The target is a bacterial DUF1858 domain-containing protein, and the sequence shown may be just one domain of it.

Target sequence: MQKTESEREEPIHPSMTLLEVVSRYRGSEEVFRRFDEKAGVCLCCKALFDSLETIAVTYHLDLEELLQTLKKWISEKTLWEPDRSA

The binder is an antibody Fv, with VH and VL each numbered sequentially from its first residue.

Starting design: VH: QVQLVQSGAEVKKPGSSVKVSCKASGGTFRKNLYSWVRQAPGQGLEWMGGITPAVRYTNYAQKFQGRVTITADESTSTAYMELSSLRSEDTAVYYCARLSNPSEVERYGGESERYIWGQGTTVTVSS VL: QSALTQPASVSASPGQSITISCTGTSSDIGRGNRISWYQQHPGKAPKLLIFDVTKRASGVSHRFSGSKSGNTASLTISGLQAEDEADYYCASLGDDIRLVFGTGTKVTVL

Here is the predicted structure of the unmutated complex.
């Protein structure tokens, strides 16, 4: 069954695991490190297999804030890699 | 089709070190967790440590802390385990294992096998 | 960090069912959802049977099933066959990527 067009256009889904995000978007682990203080744990150490949605519930984070921060980070990195502008 | 191919058998003297390689093929190296597990003759499976290449996080069993170093090379899709200060009781078969979390949405199609083991590397420590 | 506790051995006749227990703590079994079971024949690498407590690996017979209750995970082998004679290990993968193995169970087919 094919994915919807909106699912293909989203760089980040709440159902993605932490491991999927950092594997797909090299360097994005930086964003999770910013949330470690709020979470009280090392998310990249403790939550690799959890979806972003589960991470927000489990560690009392704002899911929308997490998603927005990741989306912003991905957008900025894409603009900063000029060898892909061709 | 994902495979884990380990380096060949080693015979080592006490006090030396061994470095075992584990080359992954047919999959995305960064997406996975790689664990090192050993089994001494007639004994059970014993976890030594693991690495997540995407975030360069390693964790080691307390028993091996200070003697084991686990690394990963993304350019060659290879994980490594180095065990130093070898003793006769380190004689064992050393396995690498890939552990991954299959996606509910299959973006690339194909395999969702979560736990794949290498063929094992026999390390014999004798004087 | 203690290994998960399994019975040392279990035996039964062909066609019977057996259950292998795997007991740990609340953190490795009770709340854990990444519990796996492996079959190992002599001289071979472990083969995955069950992952995520109940899910059968590709190509594994429906005679193998996994479950858990409280701090105990269980592997059930129904319709026991001669080739099921092997060592069986449970394992729990923690959120900190630690993998804790059980002590192992030798299954003998009588």
């Amino acid at each position: 069954m094919q994915k919807t067009e909106s699912e293909r256009e989203e760089p980040i889904h709440p159902s993605m695991t932490l491991l999927e995000v950092v594997s797909r978007y090299r360097g994005s682990e930086e964003v999770f490190r910013r949330f470690d203080e709020k979470a009280g744990v090392c998310l990249c150490c403790k939550a690799l297999f959890d979806s972003l949605e589960t991470i927000a519930v489990t560690y009392h984070l704002d899911l929308e804030e997490l998603l927005q921060t990741l989306k912003k980070w991905i957008s900025e990195k894409t603009l900063w890699e000029p060898d892909r502008s061709a | 089709q994902v495979q884990l191919v380990q380096s060949g058998a080693e015979v080592k003297k006490p006090g030396s070190s061994v470095k075992v390689s584990c080359k992954a093929s047919g999959g995305t190296f960064r997406k996975n967790l790689y664990s090192w597990v050993r089994q001494a003759p007639g004994q059970g499976l014993e976890w030594m440590g693991g690495i997540t290449p995407a975030v360069r996080y390693t964790n080691y069993a307390q028993k091996f802390q200070g003697r084991v170093t686990i690394t990963a090379d993304e350019s060659t899709s290879t994980a490594y385990m180095e065990l130093s200060s070898l003793r006769s009781e380190d004689t064992a078969v050393y396995y690498c294992a890939r552990l991954s979390n299959p996606s509910e949405v299959e973006r690339y199609g194909g395999e969702s096998e979560r736990y794949i083991w290498g063929q094992g590397t026999t390390v014999t420590v004798s004087s | 960090q203690s290994a998960l506790t399994q019975p040392a051995s279990v035996s039964a006749s062909p066609g019977q069912s057996i259950t292998i227990s795997c007991t740990g703590t609340s953190s490795d079994i009770g709340r854990g959802n990444r519990i796996s079971w492996y079959q190992q024949h002599p001289g071979k690498a472990p083969k995955l049977l069950i992952f995520d407590v109940t899910k059968r690996a590709s190509g594994v017979s429906h005679r193998f099933s996994g479950s858990k209750s409280g701090n105990t995970a269980s592997l059930t082998i129904s319709g026991l066959q001669a080739e099921d004679e092997a060592d069986y290990y449970c394992a729990s993968l923690g959120d900190d990527i630690r993998l804790v193995f059980g002590t192992g169970t030798k299954v003998t087919v009588l």

The site on the target spans helical residues L19, V22, S23, E29, R33, C44, C45 and K46, and loop residues R26, A47, L48, F49 and D50. Residues marked VH or VL belong to the binder, and unmarked ones to the target. Every structure and every shift in binding here comes from computation, not experiment.

## Step 1: VH R30Q

What's the binding verdict on VH R30Q, in CDR-H1? Unfavorable: predicted binding is weaker than for the starting design, so the change is dropped.

VH R30 hydrogen-bonds to the backbone of V22 and S23 and lies against S23 and R26. Glutamine removes the positive charge beside R26, but the variant has no reliable pose. The shorter side chain may give up more contact than the relief of repulsion repays.

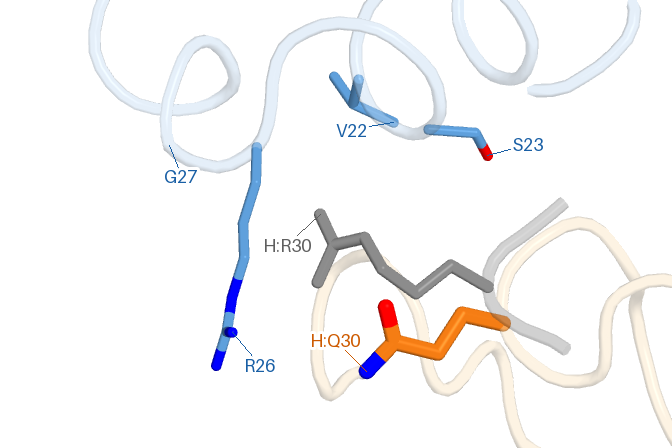
VH R30Q near target V22, S23 and R26, with the old side chain gray, the new one orange and target residues blue. Here and below, any dashes link polar atoms that lie close in one sampled model; only those that persist from model to model count as bonds in the text.

## Step 2: VH T52Y

Is complex formation favored or disfavored by VH T52Y, in CDR-H2? Disfavored, by prediction, so threonine stays.

VH T52 rests against L48, a contact suited to its small, branched side chain. With tyrosine, the binder's placement becomes uncertain, possibly because there is too little room for a ring.

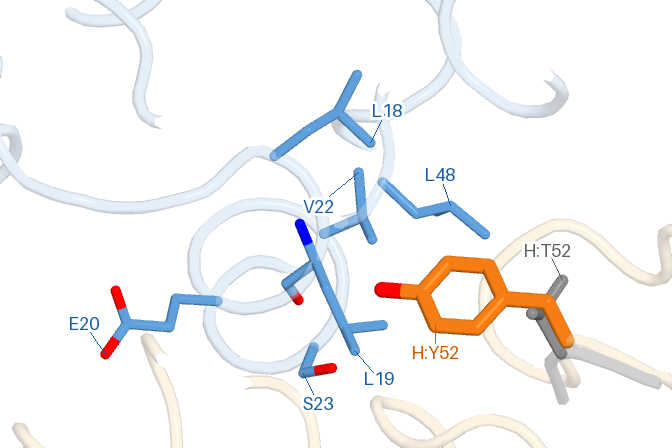
VH T52Y laid onto the earlier design's pose, with target L19, V22, S23 and L48.

## Step 3: VH Y57F

VH Y57F, in CDR-H2: keep or toss? Keep; predicted binding improves, and this becomes the best design so far.

Both rings touch C45, so the contact survives loss of the hydroxyl. Elsewhere, VH N101 comes to rest on L19. A wholly nonpolar ring may suit the cysteine better, as a hydroxyl is costly to shield from water without a partner.

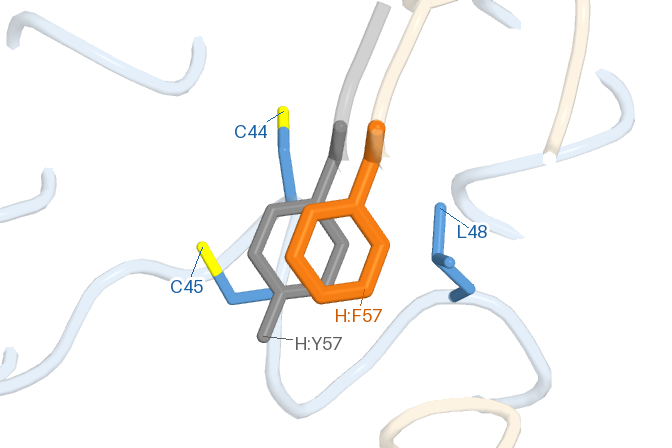
VH Y57F with target C44, C45 and L48.

## Step 4: VL R34V

How does VL R34V, in CDR-L1, affect binding? Unfavorably: it is predicted to be weaker than in the best design so far, and arginine stays.

VL R34 lies against F49. Arginine's long chain and flat, charged tip both pair well with aromatic rings. The valine variant cannot be placed with confidence, and valine may simply be too short for this job.

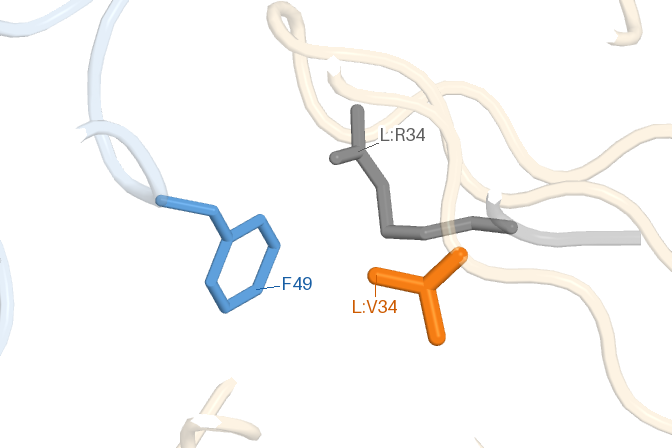
VL R34V with target F49.

## Step 5: VL D95F

Does VL D95F, in CDR-L3, favor the complex? No, it is predicted to disfavor it strongly, and is discarded.

VL D95 touches the positive K46 but also sits near the negative D50. Phenylalanine removes that like-charge pairing, yet no dependable pose emerges. A bulky hydrophobic ring probably fits poorly between charged neighbors.

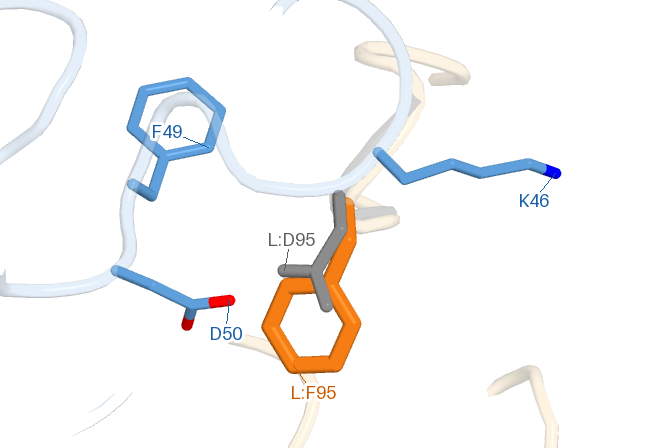
VL D95F laid onto the earlier design's pose, with target K46, F49 and D50.

## Step 6: VH R30Y

Is VH R30Y one to keep or toss? Keep; computed binding is stronger, making this the best design so far.

The arginine's hydrogen bonds to the V22 and S23 backbone go, as does its repulsion with R26, while tyrosine retains contact with R26. VH V55 gains a backbone hydrogen bond to R33 and trades contact with E29 for C44, and VH N101 loses a hydrogen bond to T17. Since glutamine fares worse, removing the charge cannot be the whole story. The ring likely offers R26 a broad face to lie against.

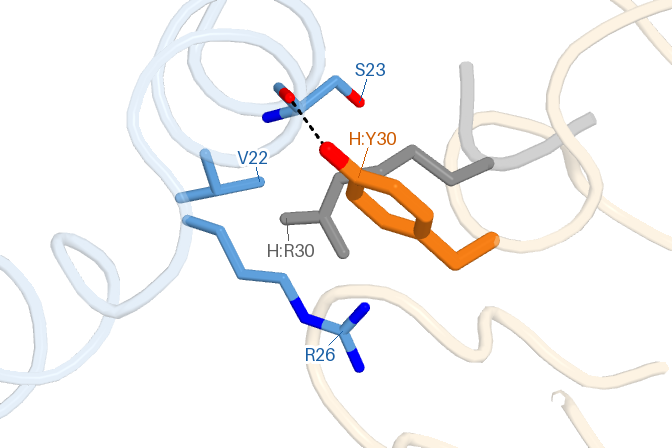
VH R30Y with target V22, S23 and R26.

## Step 7: VH Y30T

What's the verdict on VH Y30T? Very unfavorable: predicted binding is far weaker, so tyrosine stays.

Threonine has a hydroxyl too, but lacks the ring that meets R26, and the modelled arrangement becomes unreliable. Taken together, glutamine, arginine, tyrosine and threonine suggest that this position needs reach and a broad surface, preferably uncharged.

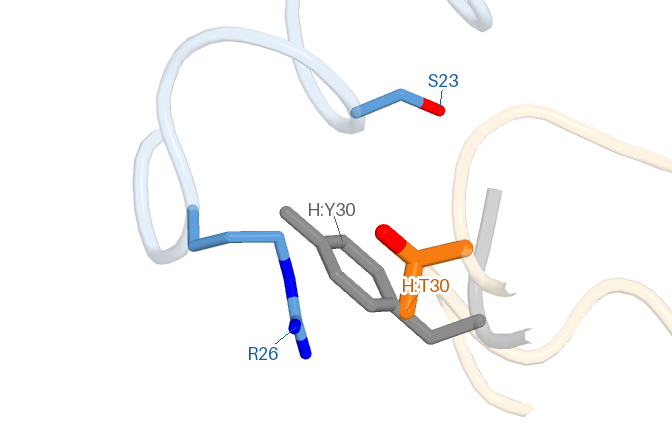
VH Y30T with target S23 and R26.

## Step 8: VH L33F

Is the complex favored or disfavored by VH L33F, in CDR-H1? Disfavored in the prediction, so the change is not carried forward.

VH L33 only grazes F49 in the best design so far. Phenylalanine makes fuller contact with F49 and reaches L19, while VH R107 gains a salt bridge to E20. These gains do not explain the result, and they show that added contacts need not make a better design.

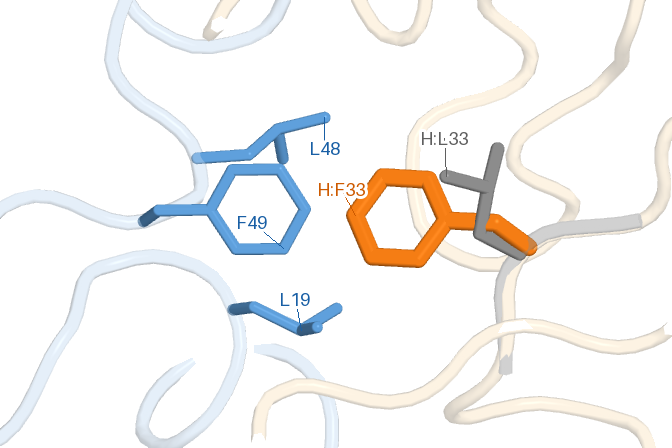
VH L33F with target L19, L48 and F49.

## Step 9: VH L33H

VH L33H: keep or toss? Toss; predicted binding worsens sharply.

Leucine's light touch on F49 gives way to a complex with no trustworthy geometry. Both rings tried here do worse than leucine, which hints at a preference for an aliphatic shape. Histidine may pay a further price for putting polar atoms beside a hydrophobic patch.

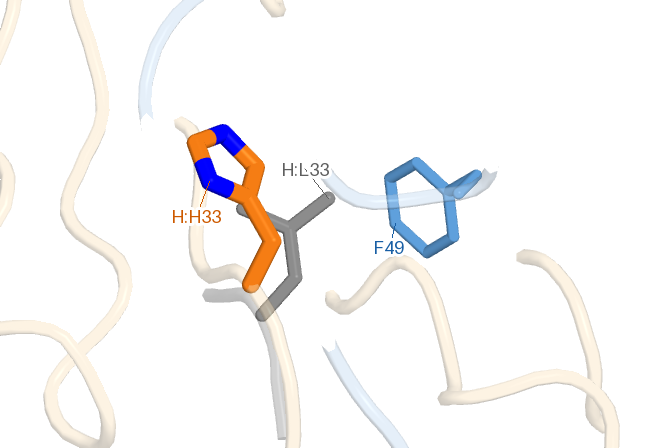
VH L33H with target F49.

## Step 10: VH R56Y

Where does VH R56Y, in CDR-H2, leave binding? Weaker, according to the prediction, so arginine is retained.

Neither side chain holds a lasting contact with the target. However, neighboring VH V55 loses its backbone hydrogen bond to R33. The effect may therefore be indirect, through the way the loop sits.

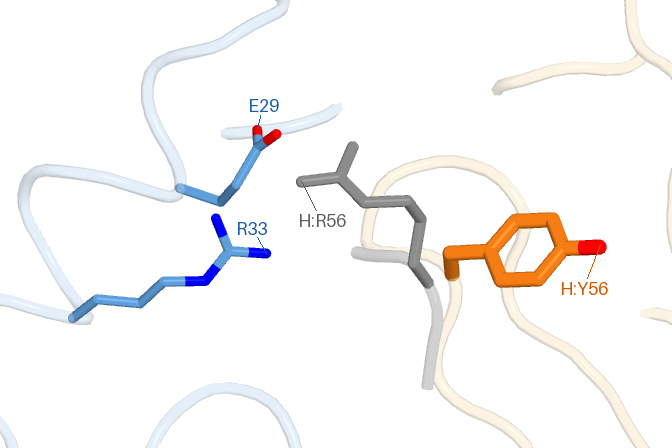
VH R56Y with target E29 and R33.

## Step 11: VH Y108W

Does VH Y108W, in CDR-H3, favor or disfavor complex formation? Neither; the prediction is about the same, and tyrosine stays.

The target is not consistently touched by either ring. A larger aromatic surface presumably offers little without a partner to cover.

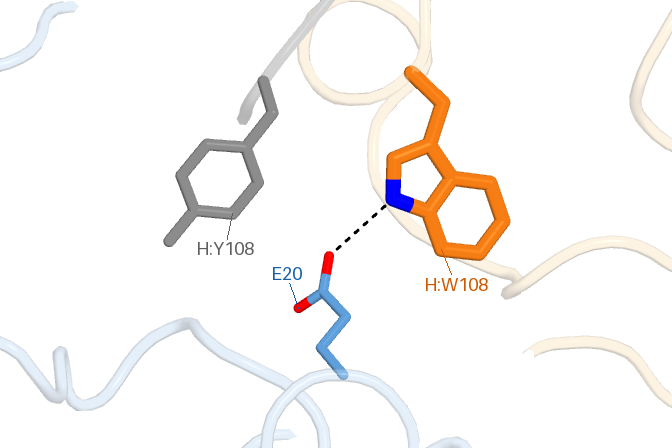
VH Y108W near target E20, with the old binder laid onto the new pose.

## Step 12: VH A54I

Keep or toss VH A54I, in CDR-H2? Keep; predicted binding improves greatly, and this is now the best design so far.

Alanine only brushes V22, S23 and E29. Isoleucine settles firmly against V22 and S23, although VH K31 loses its contact with S23. The larger branched side chain probably fills space that alanine leaves open, burying the nonpolar surface of V22.

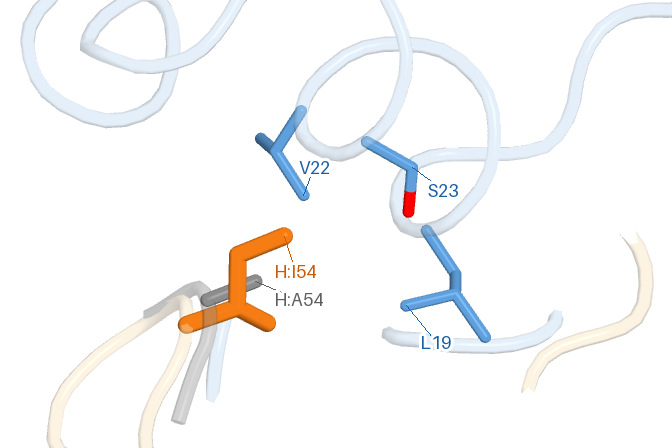
VH A54I with target L19, V22 and S23.

## Step 13: VH N101Q

What's the binding verdict on VH N101Q, in CDR-H3? Unfavorable: modelled binding weakens, so asparagine stays.

VH N101 sits against L19 and hydrogen-bonds to S23. Glutamine loses that bond and only skims L19, though VH K31 regains contact with S23. The amide is the same, so the extra methylene likely carries it out of position.

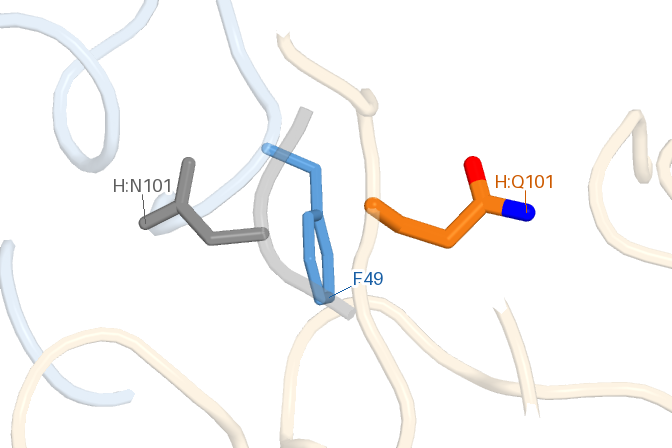
VH N101Q with target F49, the old binder laid onto the new pose.

## Step 14: VL G94Q

Is complex formation helped or hindered by VL G94Q, in CDR-L3? Neither, as far as the prediction shows, and glycine stays.

Both residues have only glancing contact with F49, so the added side chain seems to find little to do. A salt bridge appears elsewhere, between VH R56 and E29, without a clear benefit.

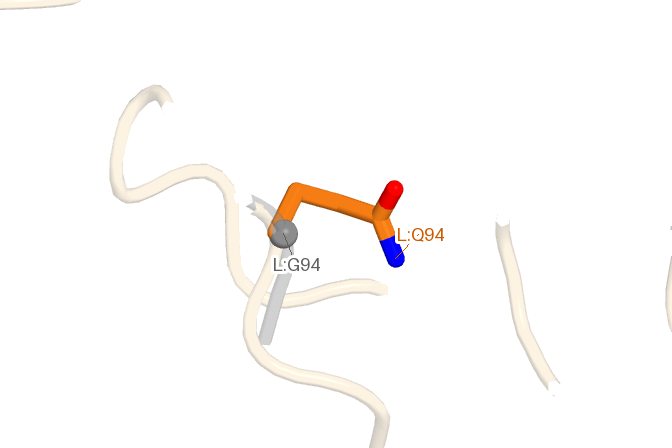
VL G94Q, with no target residue close enough to be drawn.

## Step 15: VH E113D

VH E113D, in CDR-H3: keep or toss? Either would do, as predicted binding is essentially unchanged; glutamate is left in place.

The change preserves the negative charge and shortens a side chain that has no persistent target contact before or after. That is consistent with a position outside the working interface.

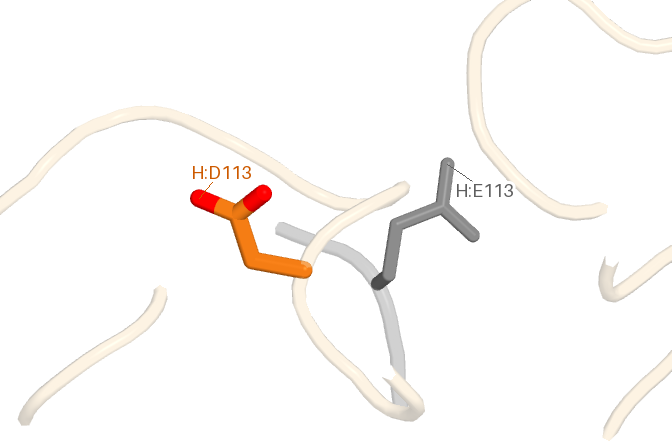
VH E113D, with no target residue near enough to appear.

## The final design

The best design overall is the one from step 12, carrying VH R30Y, A54I and Y57F. It is predicted to bind far better than the starting design, and its modelled interface is moderately confident.

Final design: VH: QVQLVQSGAEVKKPGSSVKVSCKASGGTFYKNLYSWVRQAPGQGLEWMGGITPIVRFTNYAQKFQGRVTITADESTSTAYMELSSLRSEDTAVYYCARLSNPSEVERYGGESERYIWGQGTTVTVSS VL: QSALTQPASVSASPGQSITISCTGTSSDIGRGNRISWYQQHPGKAPKLLIFDVTKRASGVSHRFSGSKSGNTASLTISGLQAEDEADYYCASLGDDIRLVFGTGTKVTVL

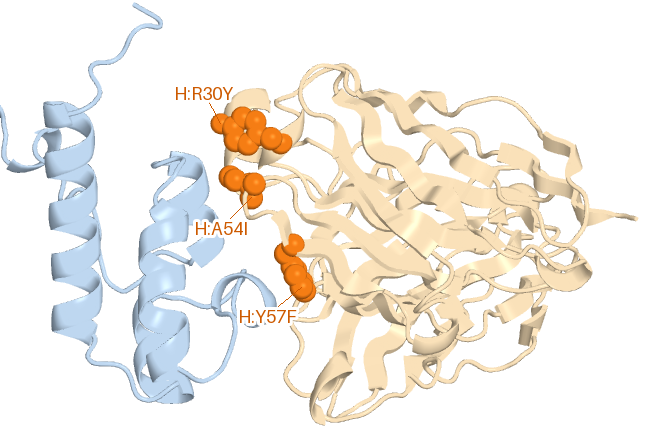
The whole final complex, with the target pale blue, the binder pale orange and side chains that differ from the start as orange spheres.

## What this target wants

The predictions favor nonpolar side chains of the right size in CDR-H2: isoleucine at VH 54 against V22 and S23, phenylalanine at VH 57 against C45, and compact threonine at VH 52 beside L48. VH V55 adds contact with V22, C44 and L48, and a backbone hydrogen bond to R33 that is retained with arginine next door at VH 56.

At R26, they favor a tyrosine ring at VH 30, alongside a salt bridge from framework residue VH E74. At L19 and S23, they favor the short amide of VH N101. F49 is surrounded by VH L33, VH L99, VL R34 and VL L93, although the contributions of VH E74, V55, L99 and VL L93 are not tested individually.

The predictions argue against rings at VH 33, VH 52, VH 56 and VL 95, where aspartate does better despite nearby D50. They also disfavor short side chains at VH 30 and VL 34, and a longer amide at VH 101. The changes tried at VH 108, VH 113 and VL 94, which have little or no target contact, bring no clear predicted gain.